# Mutational analysis of a minibinder against a cyanobacterial surface-adhesin protein E-like domain

The binder covered a surface made mostly of loops, where exposed backbone and charged side chains lay among nonpolar patches. This surface belonged to the target, a surface-adhesin protein E-like domain-containing protein from Cyanobacteriota. All structures and binding effects were computed, and none was measured.

Target sequence: MNLIKYSAALLSSAVLLTANGAIAQSAQWTRITENSVKDRFFVDASSVQRNGSIVWYWEYREFPEANNALLDVKVDQPVHGAVMRWSADCSNGSQRLRKVNAYTTNRKLIQKFDYGNDGMLIQPKAGSSTRKVMEYVCQLPQKR

Starting binder sequence: MSDDEIVEILEDRLEEIENSDDKSEEEIALELRSLAKIAQEISEKNKRAKKLLKKIWKVYQIMV

Here is the predicted structure of the unmutated complex.
């Protein structure tokens, strides 16, 4: 009886918890759009936070080809995915990039960037995939 | 070719992309990724390339 506690709890818990711990697999990603280079754009609709006309949301982007245009710095590994936090002003169609978590293949984390209030402020061009995602979150019903 | 001459070429290419009316989203995305890759390679030692990389970064999110 005394050996059962060690073998089950120590080995299986550590391996299972650490093998996928860095991946944001708990988010409920809704696929929103795919652009013409086959990047896929997802939103975690359950995490959307609204304050008046301002909507905060998490976006996940997945790149079949490496996309270094996503970052303002060089990183050591090819960027194949990004979890991005935005704050959108739905009254004027602008949004500010707040955070980027950059991933390589198999959703392995490369680096996290926290821009806060210094992130890029943009108005995505009509018809762009970036614009389509912002419009989707702006049209979501407010959580009750 | 010097890094500054490379950056000037990249700056000219970016301006062309920004002002184009007839490039597809695919062309824009691929061209911006190419410019970003080159700018990233020289940005650690070239301040002008660092500034250009930030502009490419912003333009990508606007147009793609």
């Amino acid at each position: 009886m005394n050996l059962i506690k060690y073998s089950a709890a120590l080995l299986s818990s550590a391996v299972l918890l650490t093998a996928n711990g860095a991946i944001a697999q708990s988010a409920q990603w809704t696929r929103i759009t795919e652009n013409s280079v086959k990047d896929r754009f997802f939103v975690d609709a359950s995490s959307v936070q609204r304050n008046g006309s301002i909507v905060w949301y998490w976006e996940y982007r997945e790149f079949p080809e490496a996309n270094n245009a996503l970052l303002d710095v060089k990183v050591d590994q090819p960027v194949h995915g990004a979890v991005m936090r935005w704050s959108a002003d739905c009254s004027n169609g602008s949004q500010r990039l707040r955070k980027v978590n950059a991933y390589t293949t198999n959703r392995k984390l490369i680096q996290k960037f926290d821009y806060g209030n210094d992130g890029m402020l943009i108005q995505p061009k009509a018809g762009s995939s970036t614009r389509k995602v912002m419009e989707y979150v702006c049209q979501l019903p407010q959580k009750r | 070719m010097s890094d500054d001459e490379i950056v000037e070429i990249l700056e000219d290419r970016l301006e062309e992309i920004e002002n184009s009316d007839d490039k597809s989203e695919e062309e824009i995305a691929l061209e911006l990724r190419s410019l970003a890759k080159i700018a990233q390679e020289i940005s650690e030692k070239n301040k002008r390339a660092k500034k250009l990389l930030k502009k490419i970064w912003k333009v990508y999110q606007i147009m793609v």

The 64-residue binder engaged the target through helices 2 and 3 and its C-terminus. Each mutant was built from and compared with the template, the best design up to that point.

## A36M + E41D + Y60L

Binder Ala36 and Tyr60 rested on target Ala69, Tyr60 hydrogen-bonded to target Asn67, and Glu41 paired with target Lys74. The mutations were predicted to hurt binding. Asp41 kept the salt bridge and Met36 the packing, but Leu60 lost the hydrogen bond and most of its contact, the likeliest cost.

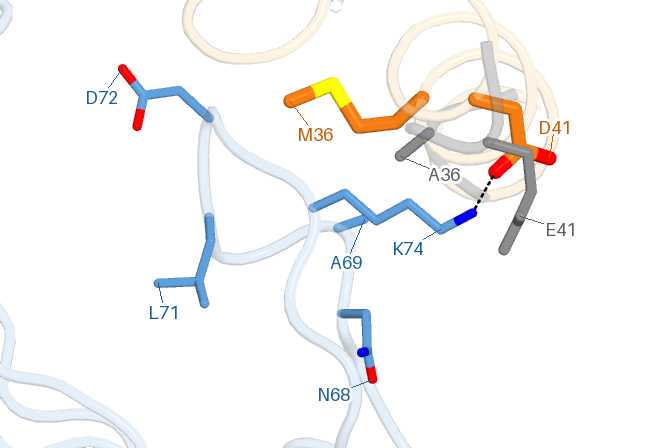
A36M and E41D near target Ala69 and Lys74, with old side chains gray, new ones orange and target residues blue. In every panel, a dashed line is a polar contact in that particular model; the discussion ignores those that don't recur across predictions.

## E25S + R33Y + I62V

Binder Glu25 grazed the target, Arg33 bonded to target Asp39 and Asn67, and Ile62 lay against target Ile122. Modelled binding was severely impaired. Tyr33 hydrogen-bonded to both of arginine's partners but could not form its salt bridge, suggesting that the charge mattered.

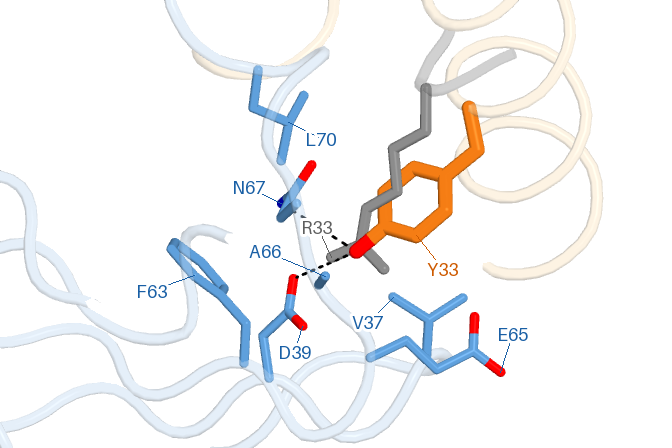
R33Y beside target Val37, Asp39 and Asn67.

## E25L + L53F + I62L

Binder Glu25 skimmed target Ser128, Leu53 touched target Asp72 and Val73, and Ile62 met target Ile122. This mutant's predicted binding was far weaker than the template's. Leu25 reached Ser128 and Phe53 kept its partners, but Leu62 left Ile122. Hydrogen bonds lost from binder Arg33 and Gln40 may have added to the cost.

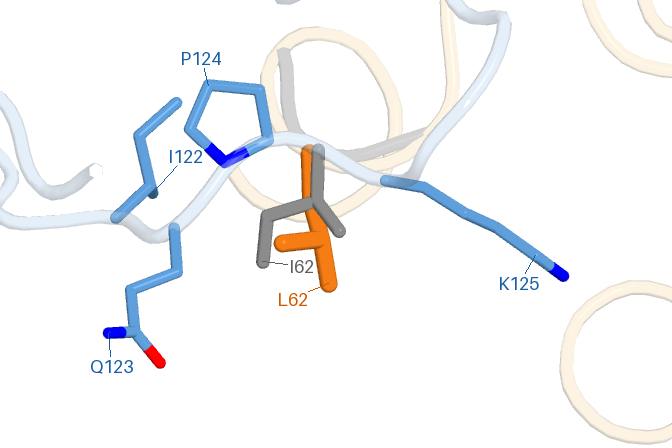
I62L beside target Ile122 to Lys125.

## E16L + E26K + I62Q

Binder Glu16 lay outside the interface, Glu26 touched target Ser36 and Val37, and Ile62 touched target Ile122. Computed affinity decreased relative to the template. Gln62 gained a hydrogen bond to the target's Gln123 backbone, while Lys26 lost the backbone bond to Ser36, possibly offsetting that gain.

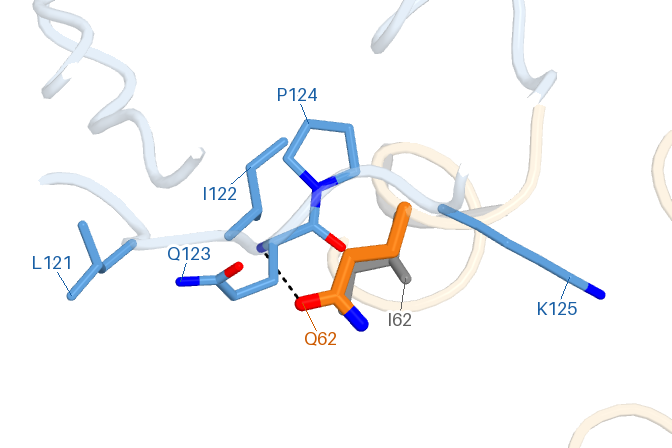
I62Q beside target Ile122 and Gln123.

## A29I + A36S + I62Q

Binder Ala29, Ala36 and Ile62 sat against target Val37, Ala69 and Ile122, respectively. These mutations were predicted to help binding, and the mutant became the template. Ser36 and Gln62 hydrogen-bonded to the target backbone at Asn68 and Gln123, while Ile29 offered Val37 more nonpolar surface. Because the preceding mutant shared I62Q, the accompanying mutations evidently decided the difference.

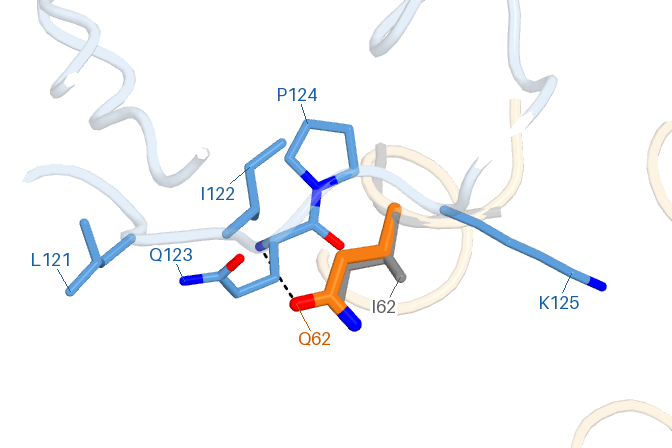
I62Q along target Leu121 to Lys125.

## E25Y + L53Y + Q61N

In the new template, Glu25 hydrogen-bonded to target Ser36, Leu53 touched target Asp72, and Gln61 reached target Arg61, Trp86, Met120 and Ile122. Predicted binding was impaired. Both tyrosines made new hydrogen bonds, but the shorter Asn61 lost Arg61 and Ile122, and binder Gln40 lost bonds to the target backbone. These losses plausibly outweighed the gains.

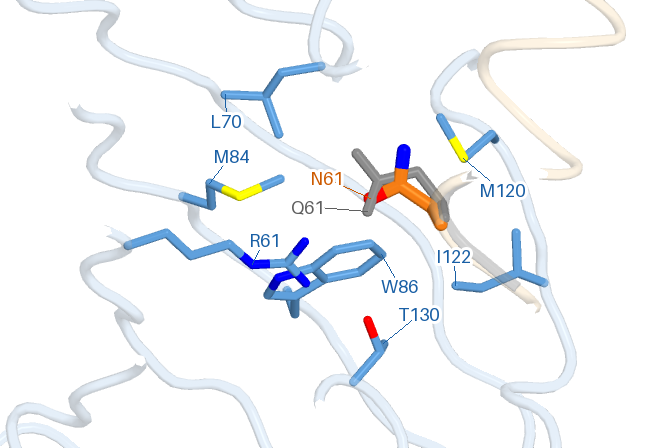
Q61N among target Arg61, Trp86, Met120 and Ile122.

## E25H + Q61L + M63H

Binder Glu25 and Gln61 hydrogen-bonded to target Ser36 and Arg61, respectively, and Met63 brushed target Lys125. This mutant's modelled binding was stronger, and it was carried forward as the template. His25 kept a bond to Ser36, and His63 settled against Lys125. Leu61 gave up hydrogen bonding but stayed on target Met120 and Ile122, nonpolar neighbors that may have suited it. No mutation could be credited alone.

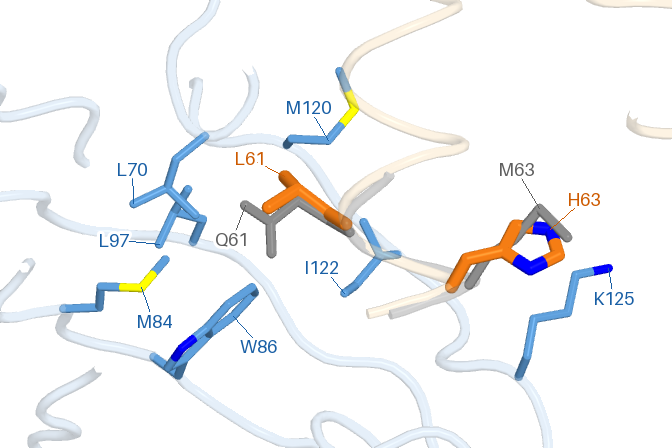
Q61L and M63H near target Met120, Ile122 and Lys125.

## Q40R + Y60W + Q62H

Binder Gln40 hydrogen-bonded to the backbone of target Asn68 and Leu71, Tyr60 to target Asn67, and Gln62 to target Gln123. Predicted affinity fell sharply. His62 preserved its contacts, but Trp60 lost the Asn67 bond and Arg40 the Leu71 bond. Arginine may also have been repelled by target Lys74.

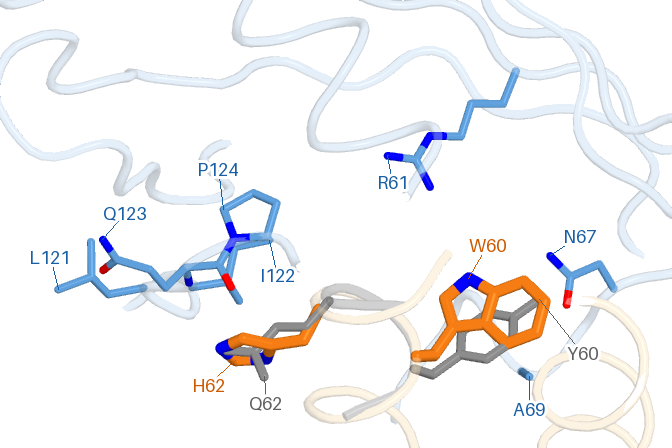
Q62H and Y60W near target Asn67, Ala69, Ile122 and Gln123.

## R13I + Q40G + H63F

Binder Arg13 had no stable target contact, Gln40 reached across the target's Asn68–Lys74 segment, and His63 touched target Lys125. The mutations hurt binding in the model. Phe63 retained its contact, whereas Gly40 barely reached the target, so removing the glutamine's hydrogen bonds was the probable cause.

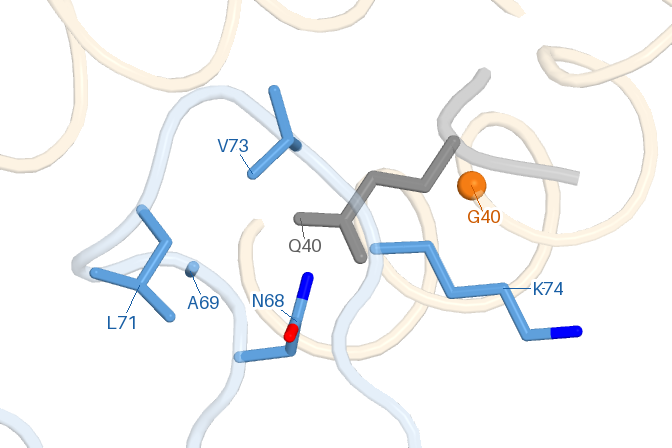
Q40G opposite target Asn68, Leu71 and Lys74.

## R33N + Q40T + Q62F

Binder Arg33 paired with target Asp39, while Gln40 and Gln62 bonded to target backbone. Computed binding was impaired. Asn33 found the target's Asn68 backbone and Phe62 shifted onto target Pro124 and Lys125, apparently too little to replace the salt bridge and the glutamines' side-chain bonds.

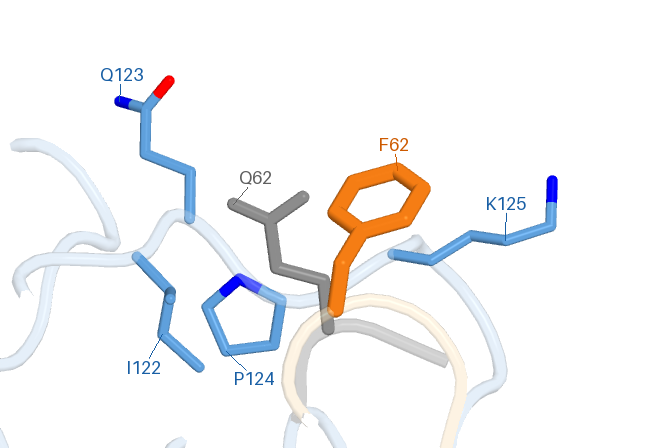
Q62F beside target Pro124 and Lys125.

## Q40N + K58R + V64A

Binder Gln40 bonded to target Asn68 and Leu71, Lys58 touched target Met120, and the Val64 backbone bonded to target Ser129. Predicted binding was weaker than the template's. Arg58 stayed on Met120, and Ala64 added bonds to target Thr130. Asn40 bonded to target Lys74 instead, perhaps being too short for the original partners.

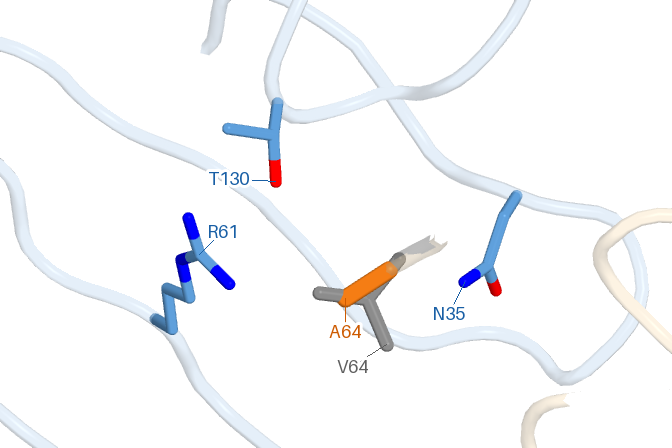
V64A near target Asn35, Arg61 and Thr130.

## S36A + W57F + H63M

Binder Ser36 touched target Ala69, and His63 touched target Lys125. Binder Trp57 lay among target Leu71, Leu97, Tyr115 and Met120, bonding to the Leu70 backbone. Expected affinity decreased. Phe57 kept most of the packing but lost Tyr115 and, lacking an indole NH, the hydrogen bond. That probably contributed, as may Met63's looser contact.

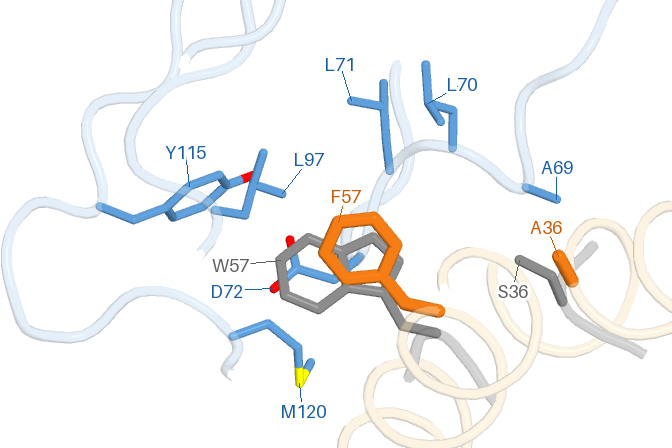
W57F and S36A among target Ala69, Leu70, Tyr115 and Met120.

## L30F + K54P + K58R

Binder Leu30 and Lys58 touched target Val37 and Met120, respectively, and Lys54 paired with target Asp72. The mutations were predicted to hurt binding. Phe30 and Arg58 kept those contacts, pointing to Pro54, which removed the salt bridge and may have strained helix 3.

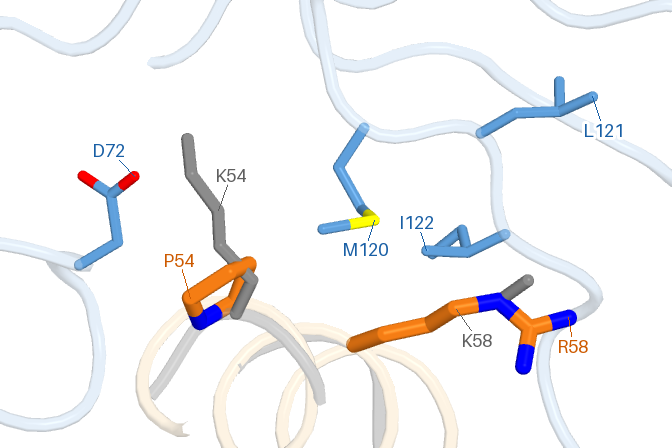
K58R and K54P near target Asp72 and Met120.

## R33T + E41D + Y60E

Binder Arg33 and Glu41 paired with target Asp39 and Lys74, respectively, and Tyr60 covered target Asn67, Ala69 and Leu70. Modelled binding was greatly impaired. Asp41 kept its salt bridge, but Thr33 scarcely reached the target and Glu60 packed only against Ala69. Glu60 still bonded to Asn67, suggesting that the lost arginine and aromatic ring were responsible.

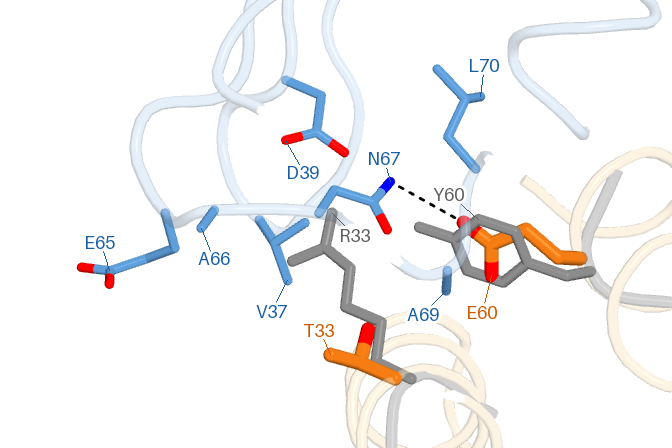
R33T and Y60E near target Asp39, Asn67 and Ala69.

## R33E + L61V + Q62Y

Binder Arg33 paired with target Asp39, Leu61 touched target Met120 and Ile122, and Gln62 bonded to target Gln123. This mutant's computed binding was weaker. Val61 retained the packing, but Tyr62 lost the Gln123 bond, and Glu33 put a presumably repulsive negative charge beside Asp39.

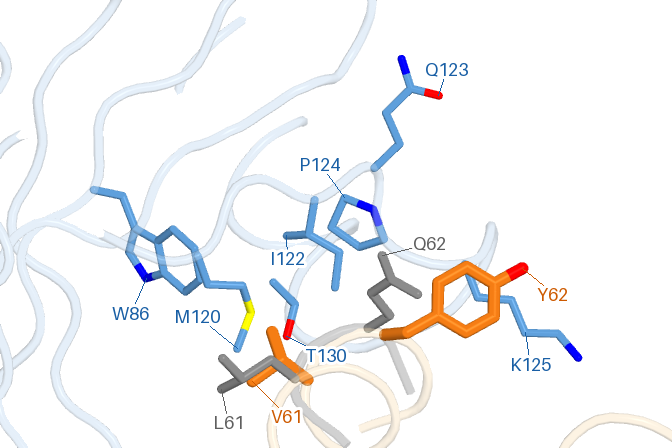
Q62Y and L61V near target Trp86, Met120, Ile122 and Pro124.

## S36L + Q40D + E41W

Binder Ser36 touched target Ala69, Gln40 bonded to target backbone, and Glu41 paired with target Lys74. Predicted affinity dropped steeply. Leu36 stayed on Ala69, but Asp40 lost the backbone bonds and Trp41 made no lasting contact, which likely left this part of helix 2 poorly anchored.

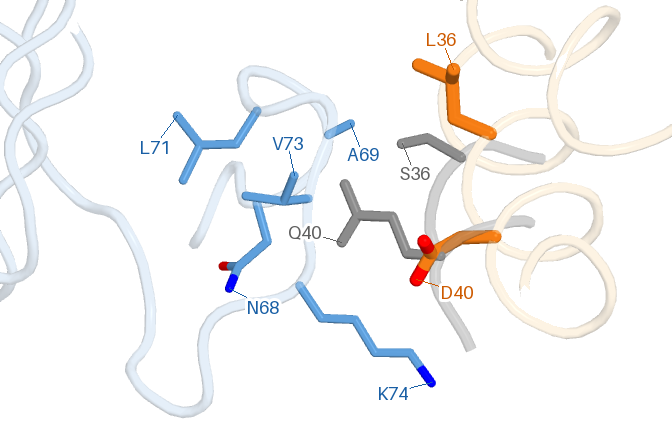
Q40D and S36L opposite target Asn68, Ala69 and Lys74.

## S20T + H25E + Q40G

Binder Ser20 lay in a loop outside the interface, His25 bonded to target Ser36, and Gln40 to target Asn68 and Leu71. The mutations were predicted to hurt binding. Glu25 still bonded to Ser36, but Gly40 again lost the glutamine's bonds, the likely cause, and binder Lys54 lost its salt bridge.

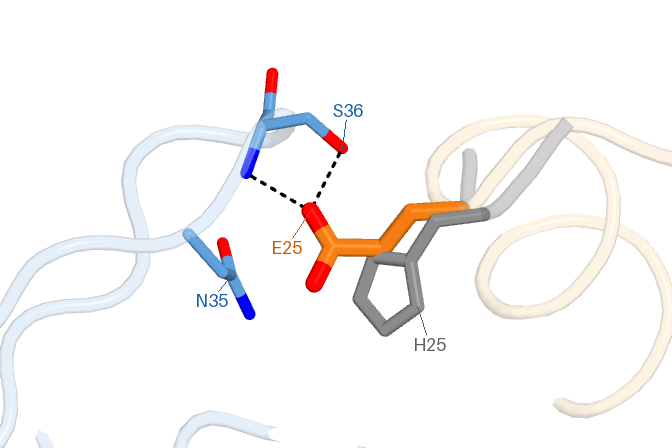
H25E beside target Asn35 and Ser36.

## The resulting binder and the target's preferences

The best design combined A29I + A36S + I62Q with E25H + Q61L + M63H. Its predicted binding was far better than the starting design's, and its interface was modelled with confidence.

Final binder sequence: MSDDEIVEILEDRLEEIENSDDKSHEEIILELRSLSKIAQEISEKNKRAKKLLKKIWKVYLQHV

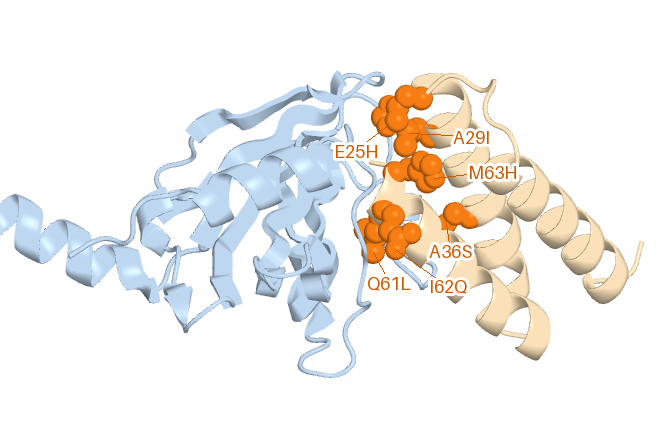
The final complex, with the target pale blue, the binder pale orange and the mutated side chains as orange spheres.

Because mutations came in groups, preferences at single positions remained inferences. On binder helix 2, the predictions favored nonpolar residues at 29 and 30 over target Val37, a positive Arg33 opposite target Asp39, and a small residue at 36. They also favored Gln40, whose long amide reached the target backbone, and an acidic Glu41 beside target Lys74.

On helix 3, they favored Lys54 opposite target Asp72, along with Trp57 and Tyr60, aromatics that both packed and hydrogen-bonded. Nonpolar Leu61, backbone-bonding Gln62 and histidines at 25 and 63 completed the preferred interface. The predictions argued against removing or reversing the charge at 33, replacing Gln40 or either aromatic, and placing proline in helix 3.